# Recognition of a putative nitroreductase by a helical minibinder

An arginine projecting from a target helix occupied a distinctive place in this site, where it met a side chain from one binder helix and the backbone of the next. It belonged to a putative NAD(P)H nitroreductase from Betaproteobacteria, and the surface around it was rich in lysines and arginines, with a few alanines and leucines among them.

Target sequence: MDAMTLLLSRASVGPKHLVEPGPDESQLRQMLEAALHAPDHGELVPYRFKVVSGESRRAMSRLFGEAARRAGKDAAGVALDEERALLPPVTVAVVARLDLGHPQVPAHEQWVAVGGALTNFLNAAHALGFGGKMLSGAKVRDPGLVAAFCEPGETLVGWIALGTPARAGKPRPARSGAALALTAWQPPEADSPAAR

Starting minibinder, 80 residues: LQEAFDALEEYLQNYENQQKAIRVIRELLEERAGEFSPKQVHFLKQILQDLEAGEADGAIDYAEDKLEEAAMLWAFLQAQ

Backbone model:
């Protein structure tokens, strides 16, 4: 598969359609190597990937259930969240580790590095034949999940579910307004209010 | 049925559509619950819980196993 086809064909595969085998340690390292190629001013590596597999998946399942209860889900909803946590063979927690006091690299550039790294991670998973999906939602703000997945100074971004896809991901249709995301820049004129 | 679910899945990718779905489901459960079977009420409650938690992906995965209920929800969303 050529690189452009890879980038254009990657589509999320929900956890219920991710089966064994998940990526092994060598394949996860390749995904990390791809992530490290994302633009990263100062080479700060302002992120961590934390792998959940095997027995650790049961601990994550209990934590997801506790988070669902704190979010106000009823017993059936809590049980469903516990079950969902066990569906993918591998889950990778994604955390940001920003240096907000950095003398040269502002926080927004560090977030760009986080977003680039996570995207490269997903594209590398796709190149290796895995399906994946980035998961977030209210859980990333749950105090129990934050405490379990984050060290001091880390921000929980979410989780990447990974496995062998039991079905192809579904490509997204064209988004309205997407043409406005690429435009010709017009320089400001002298004495315009924007130049002040 | 699959076509209705595919449409619902696409619809729920968008945040504004998720918020509209929350409003519609709340109204159905609060004002029209008697028009639904227990299975349909349970489906609507589960979708609502996932959407309110910012977990549209979970809602979509759940709906995929419940194609008749998903088609029902999609019909109400189209009526908006």
């Amino acid at each position: 598969m050529d690189a452009m086809t890879l980038l254009l064909s990657r589509a999320s595969v929900g956890p219920k359609h991710l089966v064994e085998p998940g990526p092994d340690e060598s394949q996860l390292r390749q995904m990390l190597e791809a992530a490290l190629h994302a633009p990263d001013h100062g080479e700060l590596v302002p992120y961590r990937f934390k792998v959940v597999s095997g027995e650790s998946r049961r601990a994550m399942s209990r934590l997801f259930g506790e988070a669902a209860r704190r979010a106000g889900k009823d017993a059936a909803g809590v049980a469903l969240d516990e079950e969902r946590a066990l569906l993918p063979p591998v889950t990778v927690a994604v955390v940001a580790r920003l240096d907000l006091g950095h003398p040269q690299v502002p926080a927004h550039e560090q977030w760009v590095a986080v977003g680039g790294a996570l995207t490269n991670f997903l594209n590398a998973a796709h190149a290796l034949g895995f399906g994946g999906k980035m998961l977030s939602g209210a859980k990333v703000r749950d105090p129990g999940l934050v405490a379990a997945f984050c060290e001091p100074g880390e921000t929980l971004v979410g989780w990447i579910a990974l496995g062998t896809p039991a079905r192809a991901g579904k490509p997204r249709p064209a988004r309205s307004g997407a043409a406005l995301a690429l435009t010709a820049w017009q320089p400001p004129e002298a004495d315009s209010p924007a130049a002040r | 049925l699959q076509e209705a679910f595919d449409a619902l899945e696409e619809y729920l990718q968008n945040y504004e559509n998720q918020q509209k779905a929350i409003r519609v489901i709340r109204e159905l459960l609060e004002e029209r619950a008697g028009e639904f079977s227990p299975k349909q009420v349970h489906f609507l409650k589960q979708i609502l819980q996932d959407l309110e938690a910012g977990e549209a992906d979970g809602a979509i995965d759940y709906a995929e196993d419940k194609l008749e209920e998903a088609a029902m929800l999609w019909a109400f969303l189209q009526a908006q």

All structures and effects on binding described here were computed rather than measured, and they may be mistaken.

In the starting model that arginine, target Arg84, formed a salt bridge with binder Asp50 in helix 3 and a hydrogen bond with the backbone of binder Gly58 in helix 4. Binder Glu64 and Asp65 paired with target Lys16, while Asp6 and Glu9 in the binder's first helix paired with target Lys170. In each round, a script made one or more substitutions in the current lead, the best binder design up to that point.

## Round 1: E27R

With E27R, a charge reversal in helix 2, the binder was predicted to bind about as well as before. Neither the glutamate nor the arginine made a lasting contact with the target, which probably explains the indifference to charge. The starting design remained the current lead.

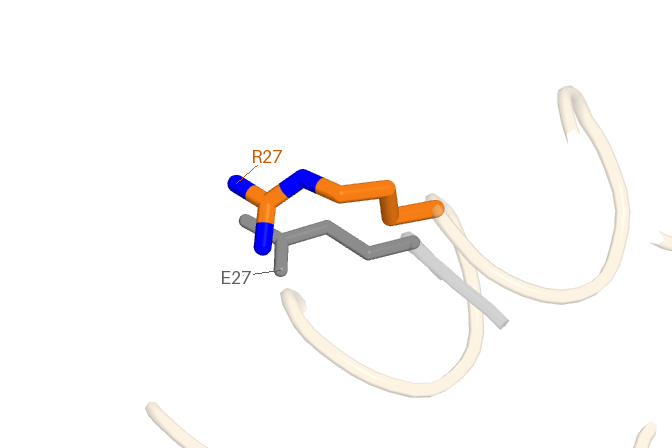
Close-up of E27R, with the old side chain in gray and the new one in orange; target residues, blue in these close-ups, are too distant to appear here. The close-ups each come from a single predicted structure, whose polar contacts are dashed; the text follows the consensus of the predictions, so the two can differ.

## Round 2: Q13N and E55P

The variant combining Q13N in helix 1 with E55P in the loop before helix 4 was predicted to bind far worse. Binder Gln13 had only grazed target Arg172, but Glu55 had formed salt bridges with target Lys73 and Lys139, despite lying near the target's acidic Asp81. The variant could not be placed reliably on the target, so its contacts were unknown.

Proline removes the charge and restricts the backbone, making E55P the likelier cause, although neither substitution was tested alone. Both were discarded.

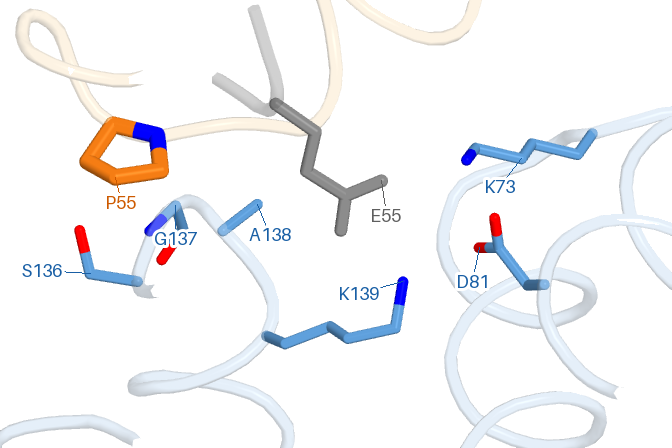
E55P, with the variant superimposed on the earlier design's pose, beside target Lys73, Asp81, Ala138 and Lys139.

## Round 3: G58F

G58F, in helix 4, gave a design that was predicted to bind better. Binder Gly58 had offered target Arg84 only a backbone hydrogen bond. Phe58 kept that bond and also laid its side chain against the arginine.

An aromatic ring suits both the flat guanidinium group and the aliphatic stem of arginine, and replacing glycine tends to steady a helix. Either effect may have contributed. This variant became the current lead.

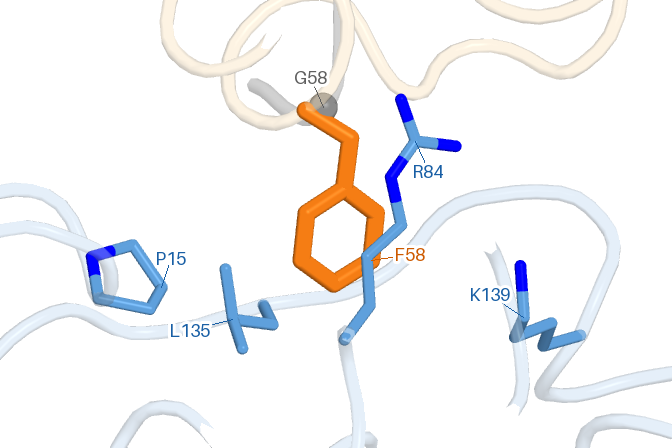
G58F among target Pro15, Arg84, Leu135 and Lys139.

## Round 4: H42N

Better binding was predicted for H42N in helix 3. Histidine and asparagine alike merely brushed target Ala76, so the contacts at this position did not explain the gain.

A helical turn away, however, binder Gln46 gained packing against target Ala76 and a hydrogen bond to the backbone of target Gly77, and binder Glu10 settled against target Pro173. The smaller side chain may have let helix 3 seat more closely. H42N was carried forward.

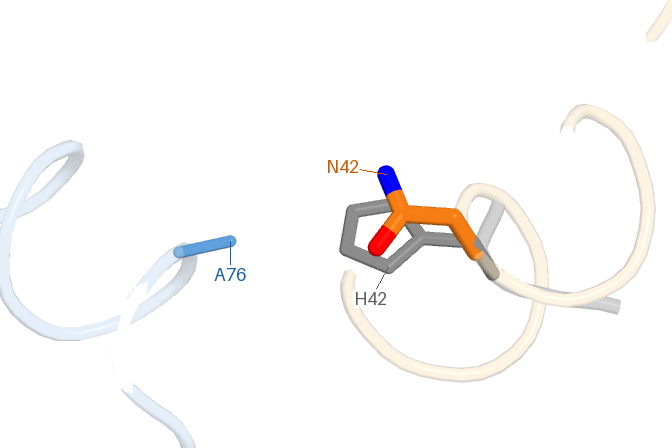
H42N next to target Ala76.

## Round 5: F5Y and K66H

When F5Y in helix 1 was paired with K66H in the loop after helix 4, the design was predicted to bind better. Binder Phe5 had made no persistent target contact, and Tyr5 only just reached target Lys170. Binder position 66 had no steady partner before or after, and the salt bridge from binder Glu9 to target Lys170 was lost.

These contacts did not account for the improvement, and neither substitution could be credited separately. Both entered the current lead.

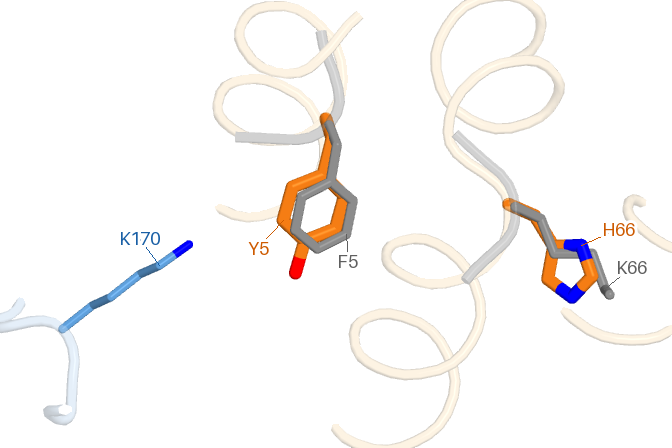
F5Y and K66H, shown with target Lys170.

## Round 6: E27R

E27R, now made on a lead carrying Tyr5, Asn42, Phe58 and His66, left predicted binding essentially unchanged. As before, neither side chain at this helix 2 position engaged the target, and the substitution was not kept.

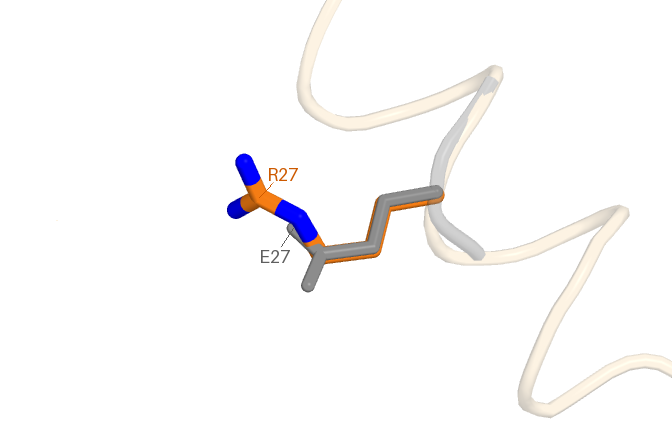
E27R, with no target residue near enough to be drawn.

## Round 7: F58V

The F58V variant was predicted to bind far worse. In the current lead, binder Phe58 rested against target Leu135 as well as Arg84. Valine still touched Arg84 but lost both the Leu135 contact and the backbone hydrogen bond to the arginine.

The disturbance reached helix 3, where binder Gln46 lost its hold on target Asp74, Ala76 and Gly77. New salt bridges, from binder Asp57 and Asp61 to target Arg84 and from binder Glu9 to target Lys170, did not compensate. Valine is short and branches at its β-carbon, so it plausibly lacked reach while crowding the helical backbone. Phe58 was retained.

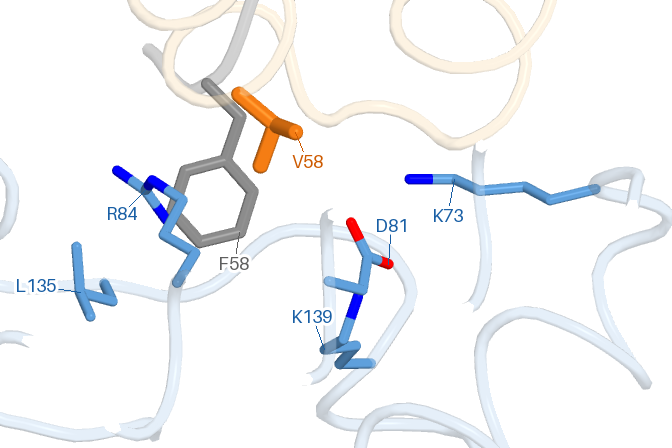
F58V with target Lys73, Asp81, Arg84, Leu135 and Lys139.

## Round 8: K39E and W74F

Together, K39E in helix 3 and W74F in helix 5 made no appreciable difference to predicted binding. Neither position held a steady target contact in either form. Elsewhere, binder Glu9 regained its salt bridge with target Lys170 while binder Glu10 slipped off target Pro173. The current lead stayed as it was.

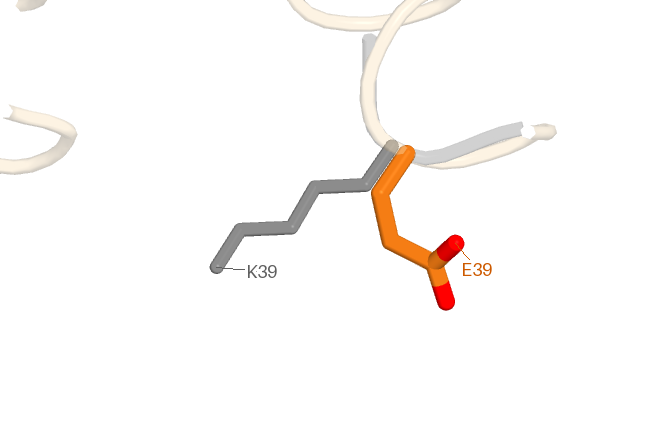
K39E, too far from the target for any of its residues to be shown.

## Round 9: F76Y

A design with F76Y in helix 5 was predicted to bind much like the current lead. Binder Phe76 had no regular partner on the target, and the added hydroxyl of tyrosine found none either. The substitution was set aside.

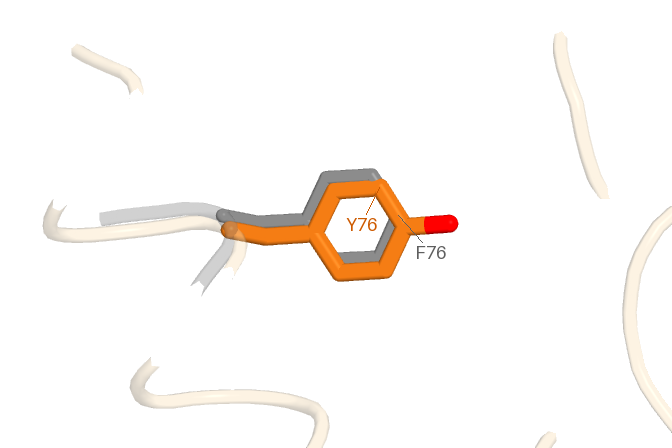
F76Y, with no target residue within drawing distance.

## Round 10: E64W

Predicted binding held about level after E64W in helix 4. Binder Glu64 had formed salt bridges with target Lys16 and Arg167 and a hydrogen bond with target His17. Tryptophan gave up those polar bonds and lay against the same residues instead.

Binder Glu9 meanwhile picked up salt bridges with target Arg167 and Lys170, and binder Asp61 lost its backbone hydrogen bond to target Lys16. The broad indole surface and the new ion pairs may have roughly repaid the losses. The current lead kept Glu64.

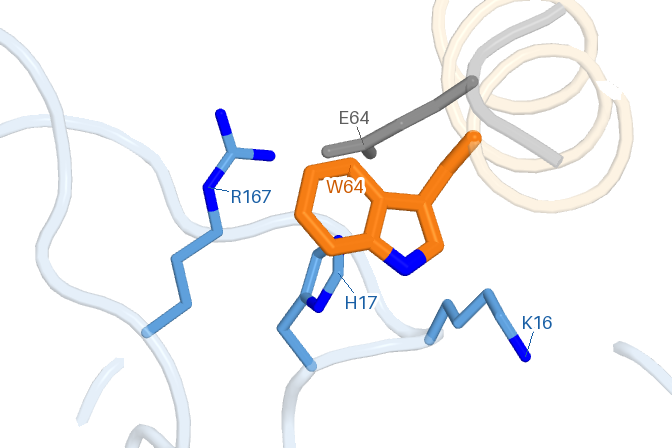
E64W beside target Lys16, His17 and Arg167.

## Round 11: F58I and E64Y

With F58I and E64Y, both in helix 4, the binder was predicted to bind far worse. Like valine, Ile58 touched target Arg84 but lost the backbone hydrogen bond and the contact with target Leu135. Tyr64 surrendered the glutamate's network and only skimmed target Arg167. Packing against target Lys16 passed from binder Asp61 to Asp65, and binder Glu10 left target Pro173.

Isoleucine is also β-branched, which fitted the interpretation of round 7, but the losses at position 64 could have contributed too. Neither substitution was adopted.

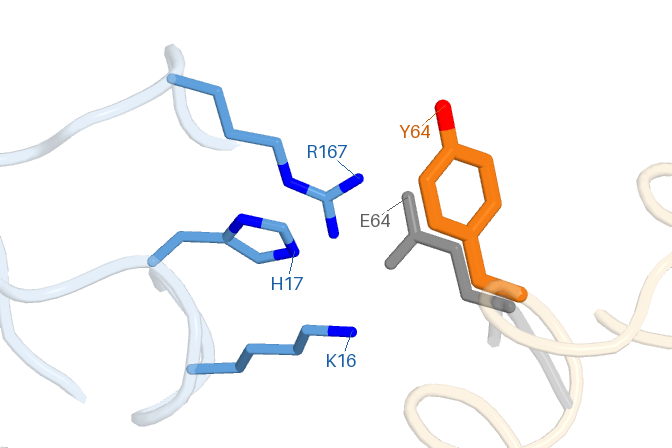
E64Y with target Lys16, His17 and Arg167.

## Round 12: D6E, D57Q and D61N

Replacing three binder aspartates, by D6E in helix 1 and D57Q and D61N in helix 4, led to far worse predicted binding. The salt bridge from Asp6 to target Lys170 dwindled to a glancing contact with Glu6. Gln57 still lay against target Lys133 but could not form the aspartate's salt bridge. Asn61 kept the backbone hydrogen bond to target Lys16 without the packing, and binder Glu10 lost contact with target Pro173.

Removing negative charge opposite so basic a surface was a likely cause, although the cost could not be divided among the substitutions. All three aspartates stayed.

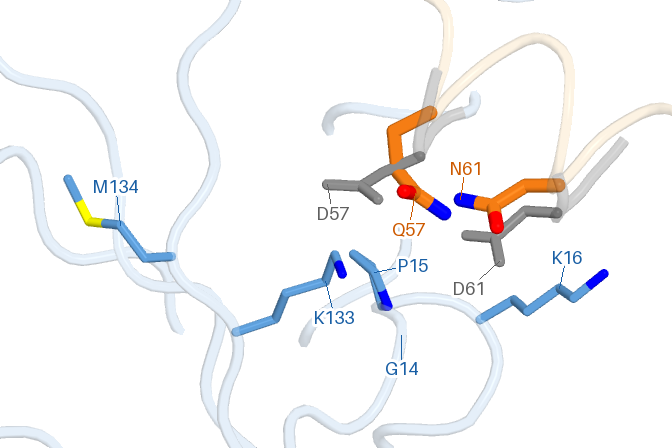
D61N and D57Q near target Gly14, Pro15, Lys16, Lys133 and Met134.

## Round 13: L1M, K39E and A53V

The combination of L1M at the amino terminus with K39E and A53V in helix 3 was predicted to bind better. Binder positions 1 and 39 made no stable target contact before or after. Val53 preserved the alanine's backbone-to-backbone hydrogen bond with target Ala138 and added packing against that residue, while binder Glu10 lost its contact with target Pro173.

A small hydrophobic side chain suits an alanine partner, and K39E had been part of a neutral pair in round 8. A53V was therefore a plausible contributor, but it was not isolated. All three substitutions passed into the current lead.

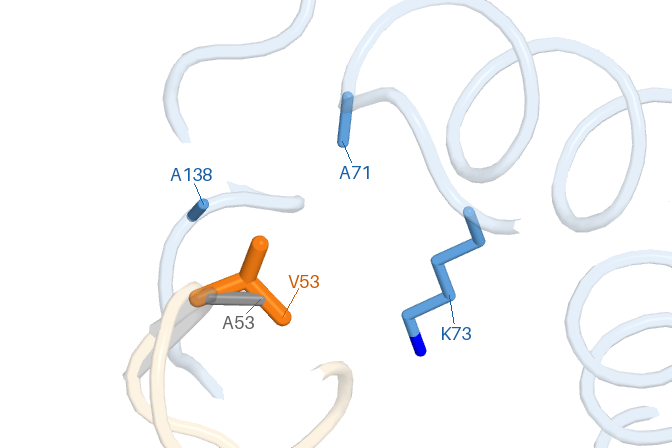
A53V facing target Ala71, Lys73 and Ala138.

## Round 14: E9Y, Q13E and V53H

Worse binding was predicted when E9Y and Q13E in helix 1 were joined by V53H. In the current lead, binder Glu9 again paired with target Lys170, and Tyr9 replaced that salt bridge with packing. Binder Gln13 had rested on target Arg172, whereas Glu13 made only faint contact with target Pro173.

His53 kept the contacts with target Ala138, reached target Ala71 and Lys73, and hydrogen-bonded to the backbone of Ala71. Either the losses on helix 1 or the bulkier ring at position 53 could have outweighed these additions. The variant was dropped.

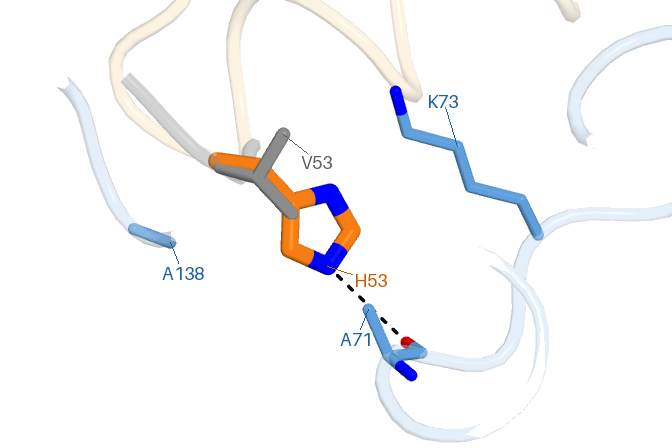
V53H among target Ala71, Lys73 and Ala138.

## Round 15: F58M

After F58M, the design was predicted to bind about as well as the current lead. Binder Met58 retained both the packing and the backbone hydrogen bond with target Arg84, and it touched target Pro15 in place of Leu135. Binder Gln46 lost its packing against target Leu80.

An aromatic ring thus appeared dispensable. Methionine and phenylalanine are both long, hydrophobic and unbranched at the β-carbon, which may be what this position required. Phe58 remained in place.

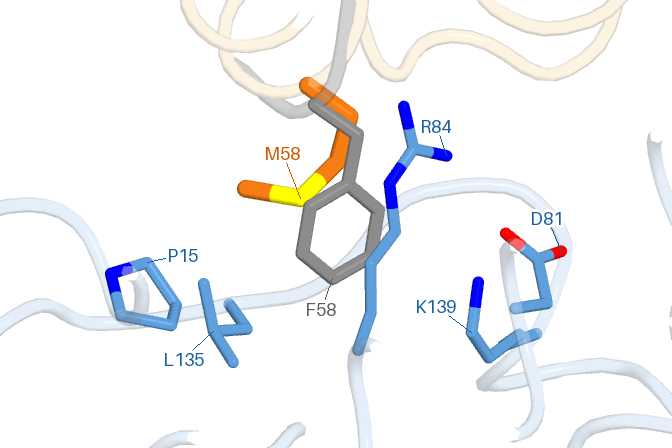
F58M with target Pro15, Asp81, Arg84, Leu135 and Lys139.

## Round 16: E9D

Shortening an acidic side chain in helix 1, by E9D, had little effect on predicted binding. Binder Asp9 kept the salt bridge with target Lys170 and added another with target Arg172. Ion pairs with surface loops compete with water and often yield little, which may be why the addition brought no benefit. It was not carried forward.

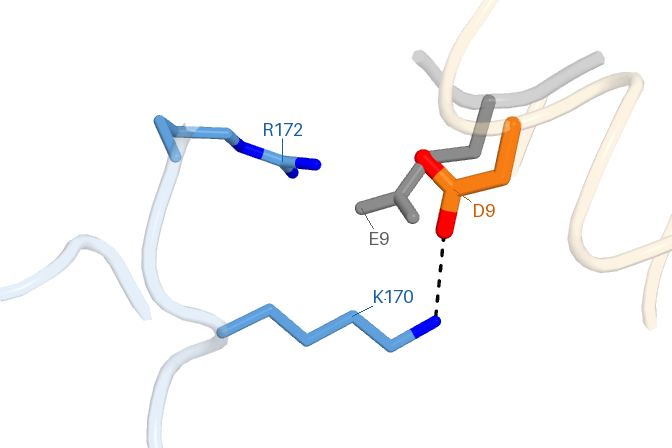
E9D beside target Lys170 and Arg172.

## Round 17: V53Y

V53Y, made alone in helix 3, yielded a binder predicted to bind worse. Tyr53 maintained the backbone hydrogen bond and packing with target Ala138 and spread onto target Ala71, Lys73 and Lys139.

Those lysines were the partners of binder Asp50 and Glu55, so the ring may have crowded a charged cluster or screened it from water. As in the histidine variant, wider contact did not mean a better fit. Val53 was kept.

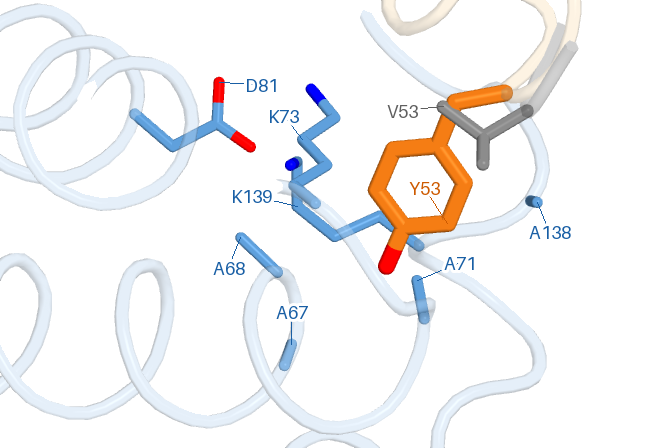
V53Y surrounded by target Ala71, Lys73, Asp81, Ala138 and Lys139.

## The resulting design

The best design overall was the lead from round 13, which carried L1M, F5Y, K39E, H42N, A53V, G58F and K66H. It was predicted to bind far better than the starting design, and its interface was modelled with confidence.

Final sequence: MQEAYDALEEYLQNYENQQKAIRVIRELLEERAGEFSPEQVNFLKQILQDLEVGEADFAIDYAEDHLEEAAMLWAFLQAQ

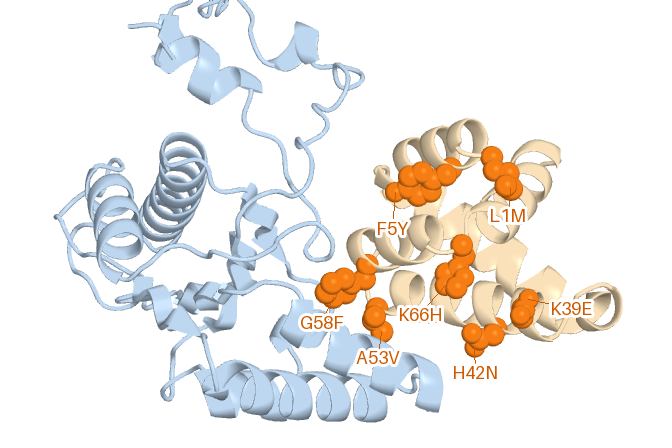
The whole final complex, with the target in pale blue, the binder in pale orange and the side chains that differ from the start as orange spheres.

## What the predictions favored for this target

The predictions favored an acidic binder face built mainly from helices 3 and 4. Binder Asp50 and Glu55 between them engaged target Lys73, Arg84 and Lys139, and binder Asp57 paired with target Lys133. Binder Glu64 and Asp65 met target Lys16, while binder Asp6 and Glu9 reached target Lys170. Position 9 accepted either acid, and position 64 tolerated tryptophan. Beside these charges, binder Gln46 and Gln49 hydrogen-bonded to target Asp74, and binder Tyr62 covered target Leu80.

At binder position 58, the models preferred a long hydrophobic side chain, phenylalanine or methionine, that lay against target Arg84 and preserved the backbone hydrogen bond. At position 53, compact valine suited target Ala138 better than tyrosine did. Asparagine was favored over histidine at position 42, perhaps indirectly, and Tyr5 with His66 helped as a pair for reasons that remained unclear.

The binder changes to avoid, on these predictions, were β-branching at position 58 and a bulky ring at position 53. Proline at position 55 and the replacement of Asp6, Asp57 and Asp61 also looked unfavorable, though that evidence came only from combined substitutions. Extra salt bridges or broader contact did not by themselves ensure better predicted binding.